Antibody mutations against a Rap1a immunity protein domain-containing protein

The target is a Rap1a immunity protein domain-containing protein from Rhizobiaceae.

Target sequence: MRAGIANEILRAACAATVALPLVSEAALAERADISNHAMLGKMDPDERYPFIAGIIEGIAYHRYKAGGKDSQAMNCVYDWFYDDAKAVDQIYESFAEFPDYPPASVIDALVSRKCGKQ

Starting antibody Fv, numbered sequentially along each chain: VH: EVHLLESGGNLVQPGGSLRLSCAASGFTFSDHNMSWVRQAPGKGLEWVSGVRRLSSHADYADAVKGRFTITRDNSKNTLYLQMNSLRAEDTAIYYCAKLSGGDSINFIDSWGQGTLVTVSS VL: DIQMTQSPSSLSASVGDRVTITCQASQDIENDLAWYQQKPGKAPELRIYDATSLQTGVPSRFSGSGSGTDFTFTISSLQPEDIATYYCQQSKKRRFTFGPGTKVDIK

All structures and binding outcomes here are computed predictions, not measurements.

VH Ser56, in CDR-H2, only grazes target Pro45. What happens when VH S56E puts a longer, acidic side chain there?

Result: Predicted stability is essentially unchanged, so the starting design remains the current lead. The glutamate rests against target Pro45, but that contact seems to add little.

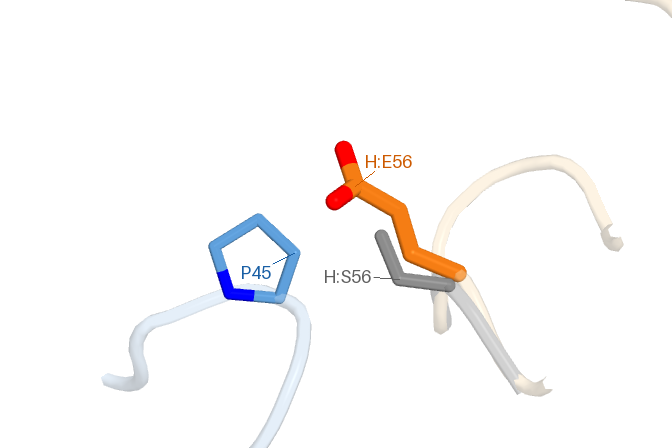
VH S56E near target Pro45, with the old side chain gray, the new one orange and target residues blue. Dashes in these pictures mark polar contacts in a single prediction; the text follows the consensus of the predictions, so the two can differ.

What if the same serine beside target Pro45 gains just a methyl group, through VH S56T?

Result: This mutation is also predicted to be neutral and is not kept. Threonine meets target Pro45 and Asp46, while VH Ser55 loses contact with target Tyr92, so gain and loss may cancel.

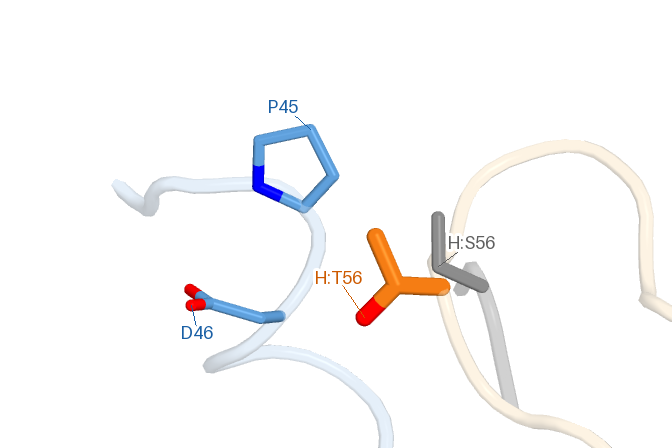
VH S56T with target Pro45 and Asp46.

VH Gly102, in CDR-H3, lies just within reach of target Glu93. How does the VH G102N mutant fare?

Result: The mutation is predicted to destabilize the complex and is dropped. Asparagine makes no firmer contact, VH Ile105 comes away from target Lys86, and VH Asp103 ends up near target Glu93. Replacing a flexible glycine may reshape the loop and bring these two negative charges together.

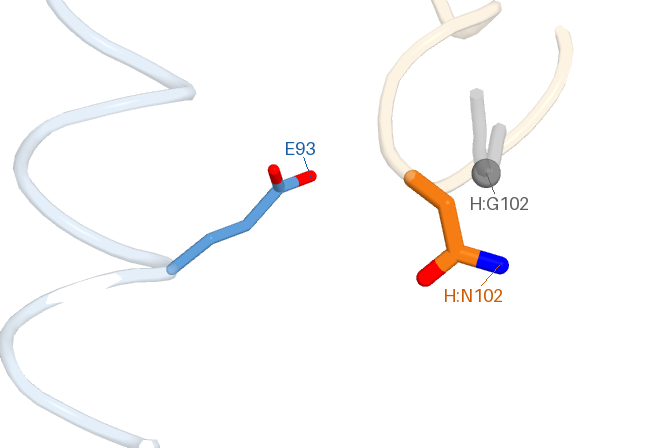
VH G102N with target Glu93.

VH Arg52, in CDR-H2, forms a salt bridge with target Asp89, hydrogen-bonds to the target's Ala85 backbone and touches its Val88. VL Lys93, in CDR-L3, lies against target Asp83. What do VH R52E and VL K93M do together?

Result: The pair is predicted to stabilize the complex, and this mutant becomes the current lead. VH Glu52 keeps only the contact with target Val88, and VL Met93 still touches target Asp83. VL Phe96 now meets target Ala85, while VL Arg94 loses its hydrogen bond to target Tyr49 and its packing against target Tyr82 and Asp84. These contacts do not readily explain the gain, and this mutant cannot separate the two mutations.

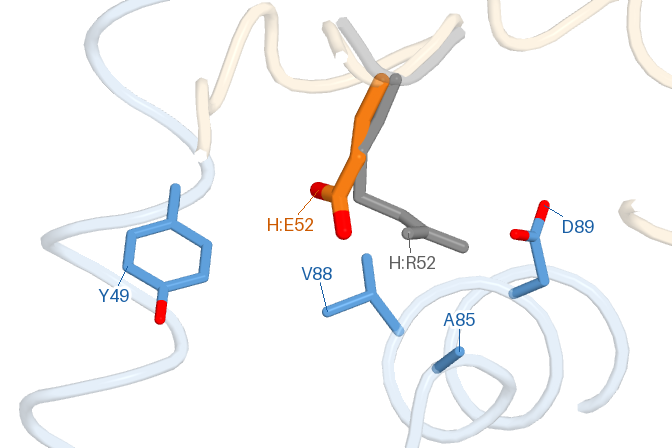
VH R52E with target Tyr49, Ala85, Val88 and Asp89.

VL Asp32, in CDR-L1, makes a salt bridge with target Lys86. VL Arg94, in CDR-L3, hydrogen-bonds to the backbone of target Tyr82 and Asp83 and leans on the latter. What follows from combining VL D32N and VL R94H?

Result: Together they are predicted to destabilize the complex, so neither is kept. The salt bridge becomes a hydrogen bond. Histidine retains the contacts with target Asp83 and touches target Ala85, but loses the bond to target Tyr82. Losing the aspartate's charge, the arginine's reach or both could be responsible.

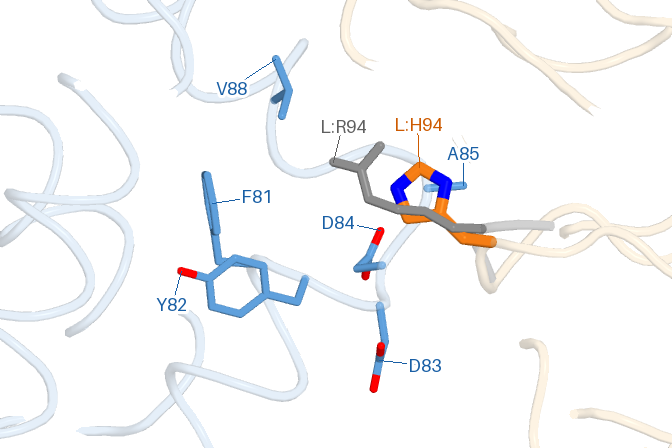
VL R94H with target Phe81 through Ala85 and Val88.

VH Leu54, in CDR-H2, sits against target Tyr92, and its backbone hydrogen-bonds to target Arg48. What is the effect of VH L54Y?

Result: Tyrosine is predicted to stabilize the complex and joins the current lead. It keeps both contacts and also lies against target Asp89 and Glu93. VH Arg53 gains a salt bridge with target Glu93, although VH Asn33 loses its hydrogen bond to target Asp89. The broad ring probably helps by covering more of this target helix.

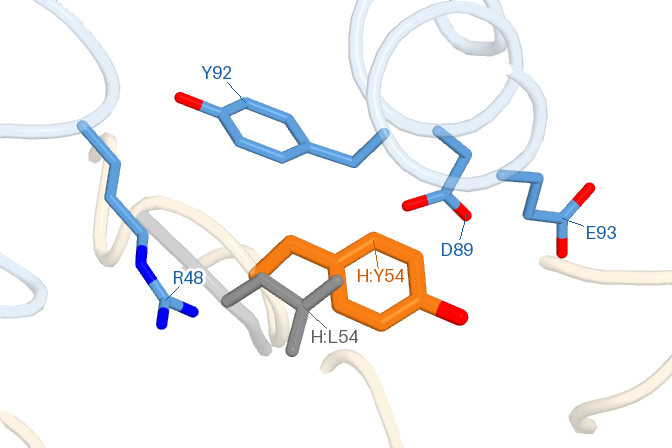
VH L54Y with target Arg48, Asp89, Tyr92 and Glu93.

VH Glu52 rests on target Val88, next to the target's acidic Asp89. How does the shorter, uncharged side chain of VH E52N compare?

Result: It is predicted to destabilize the complex, so glutamate stays. VH Asn52 and VH Asn33 both hydrogen-bond to target Asp89, and VL Arg94 regains its bond to target Tyr49. However, the packing on target Val88 is lost, and VH Tyr54 leaves target Glu93. That packing may be worth more than the added hydrogen bonds, which must compete with water.

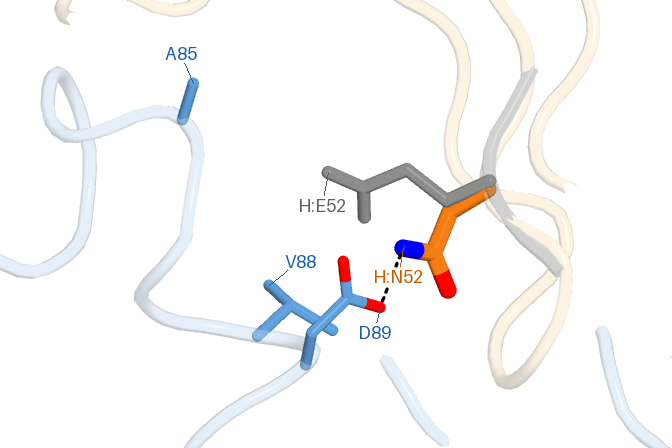
VH E52N with target Ala85, Val88 and Asp89.

VH Asp103, in CDR-H3, has no lasting contact with the target. What does removing its side chain through VH D103G do?

Result: The complex is predicted to be about as stable as before, and the current lead stands. VH Asn33 recovers its bond to target Asp89, but the glycine stays out of contact, which probably explains the tolerance.

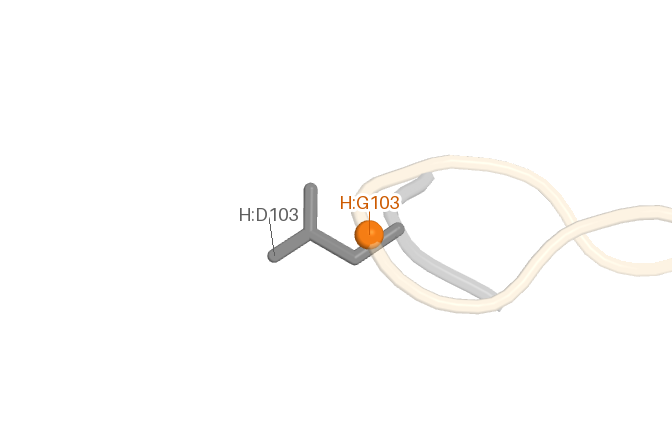
VH D103G, with no target residue close enough to be drawn.

VL Met93 lies against target Asp83. What happens when VL M93F places an aromatic ring there?

Result: Phenylalanine is predicted neither to stabilize nor to destabilize the complex, and methionine is retained. The ring touches the same aspartate, apparently finding nothing more to grip.

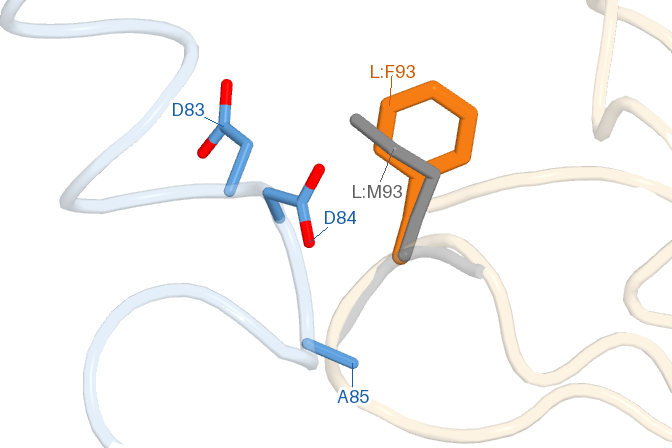
VL M93F with target Asp83, Asp84 and Ala85.

VH Asn106, in CDR-H3, hydrogen-bonds to the backbone of target Ala85. How does the complex respond to VH N106Y?

Result: The prediction is a destabilized complex, so asparagine stays. Tyrosine loses the bond and only brushes target Ala85 and Asp89, though VH Asn33 bonds to the latter again. A compact amide probably fits against this backbone in a way the bulky ring cannot.

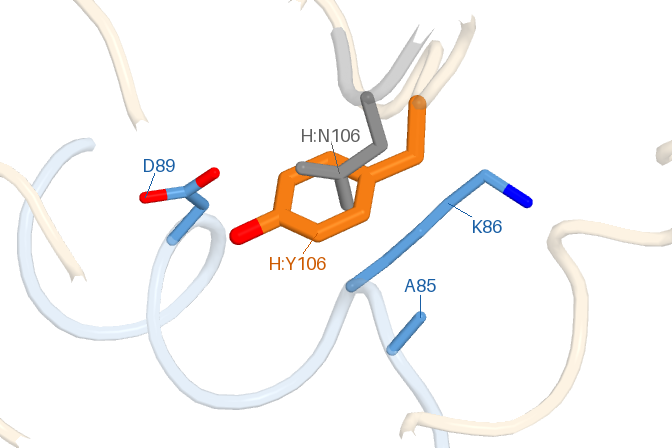
VH N106Y with target Ala85, Lys86 and Asp89.

VH Asp103 makes no persistent contact, and VL Met93 touches target Asp83. What if VH D103G is paired with VL M93K, which restores the original lysine?

Result: Predicted stability holds level, and the current lead is unchanged. Lysine touches target Asp83 as methionine does. Since VH D103G alone is also neutral, this suggests that VH R52E supplies most of the gain seen when it is paired with VL K93M.

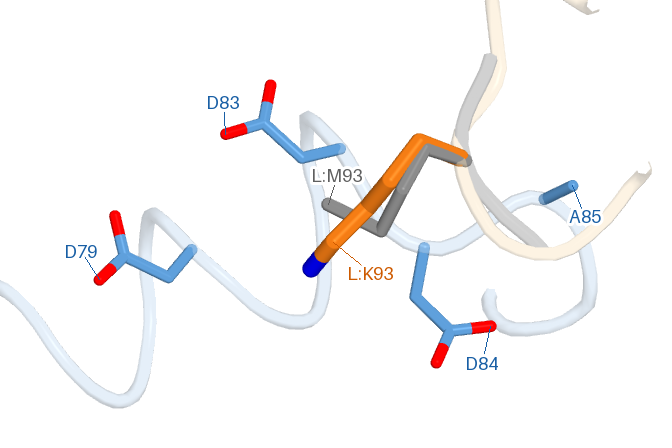
VL M93K with target Asp79, Asp83, Asp84 and Ala85.

VH Glu52 contacts target Val88, while VL Ser91, in CDR-L3, skims target Ala85. What comes of VH E52N together with VL S91N?

Result: This combination is predicted to destabilize the complex and is set aside. Both asparagines make only glancing contact, and VH Tyr54 again leaves target Glu93, even as VH Asn33 and VL Arg94 regain hydrogen bonds. VH E52N could account for the loss by itself, leaving the effect of VL S91N unclear.

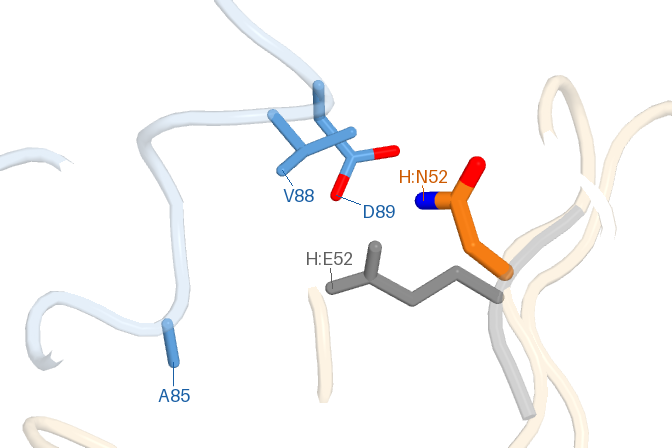
VH E52N with target Ala85, Val88 and Asp89.

In the current lead, VH Ser55 of CDR-H2 rests against target Tyr49. What does the extra methyl group of VH S55T do?

Result: The mutation is predicted to stabilize the complex and is carried into the current lead. Threonine contacts target Arg48 as well as Tyr49, and VH Asn33 regains its bond to target Asp89. That bond also returns in mutants that bring no gain, so a snugger fit against the target helix is the likelier reason.

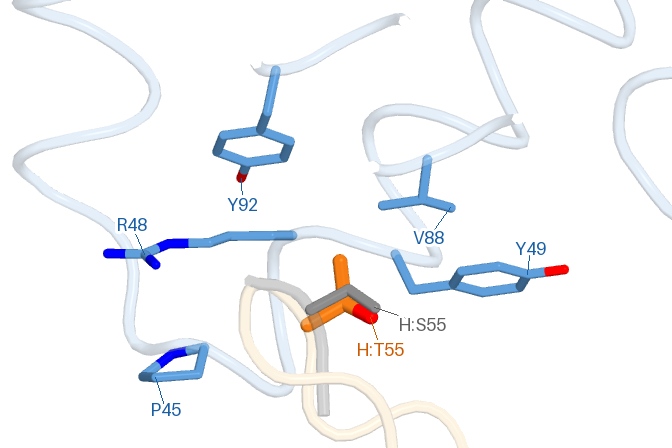
VH S55T with target Pro45, Arg48, Tyr49, Val88 and Tyr92.

VL Arg94 now hydrogen-bonds to the backbone of target Phe81 and Tyr82, and holds target Asp83 through packing and a backbone-to-backbone bond. How does VL R94M fare?

Result: Methionine is predicted to destabilize the complex and is not adopted. It keeps the contacts with target Asp83 and adds target Ala85, but its side chain cannot donate the bonds to target Phe81 and Tyr82. Their loss is the likely cost, perhaps compounded by VH Glu52 sitting close to the like charge of target Asp89.

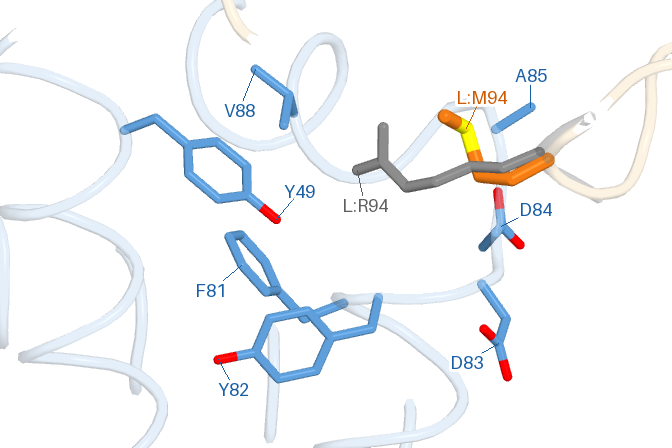
VL R94M with target Tyr49, Phe81 through Ala85, and Val88.

VH His57, in CDR-H2, lies against target Tyr49, and VL Ser91 scarcely reaches target Ala85. What is the effect of VH H57L with VL S91A?

Result: The two mutations are predicted to destabilize the complex, and the current lead stays. Each new residue keeps its predecessor's contact, so the direct contacts offer no explanation. VH Glu52 again comes near target Asp89, which may add repulsion, but neither mutation can be singled out.

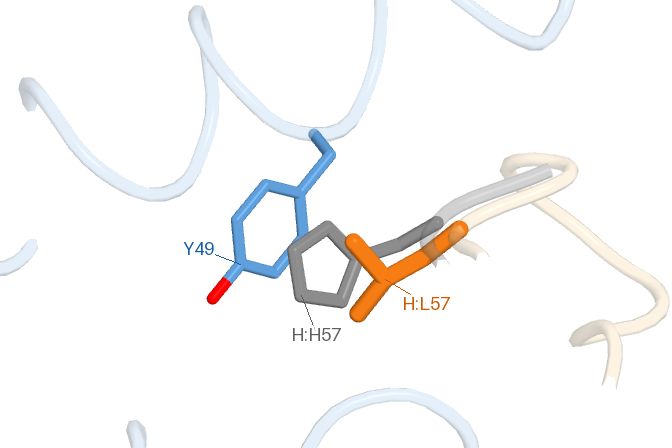
VH H57L with target Tyr49.

The best design overall carries VH R52E, L54Y and S55T with VL K93M. Together these are predicted to stabilize the complex greatly relative to the start, and the interface is modelled with confidence.

Final design: VH: EVHLLESGGNLVQPGGSLRLSCAASGFTFSDHNMSWVRQAPGKGLEWVSGVERYTSHADYADAVKGRFTITRDNSKNTLYLQMNSLRAEDTAIYYCAKLSGGDSINFIDSWGQGTLVTVSS VL: DIQMTQSPSSLSASVGDRVTITCQASQDIENDLAWYQQKPGKAPELRIYDATSLQTGVPSRFSGSGSGTDFTFTISSLQPEDIATYYCQQSKMRRFTFGPGTKVDIK

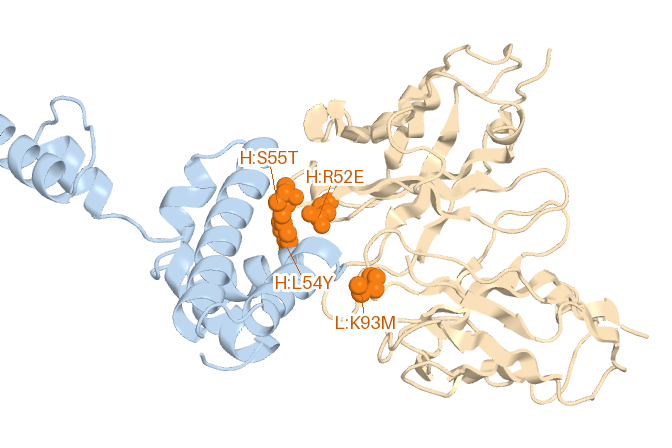
The whole final complex, with the target pale blue, the binder pale orange and the side chains that differ from the start as orange spheres.

The predictions favor a binder whose CDR-H2 fits closely against the target's helices. That means a broad aromatic ring at VH 54 over target Asp89 and Tyr92, threonine at VH 55 against target Arg48 and Tyr49, and glutamate at VH 52 on target Val88, in preference to asparagine and probably arginine. They also favor side chains that hydrogen-bond to the target's backbone: VL Arg94 to target Phe81 and Tyr82, and VH Asn106 to target Ala85. Salt bridges from VL Asp32 to target Lys86 and from VL Lys92 to target Asp84 persist in the best design, as does VH His57 against target Tyr49, though none is tested alone.

VH 56, VH 103 and VL 93 accept the substitutions tried with little predicted effect. The predictions argue against replacing VH Gly102 with asparagine and against trading the backbone-binding side chains for ones that lose those bonds, and they suggest caution over pushing acidic residues toward target Asp89 or Glu93.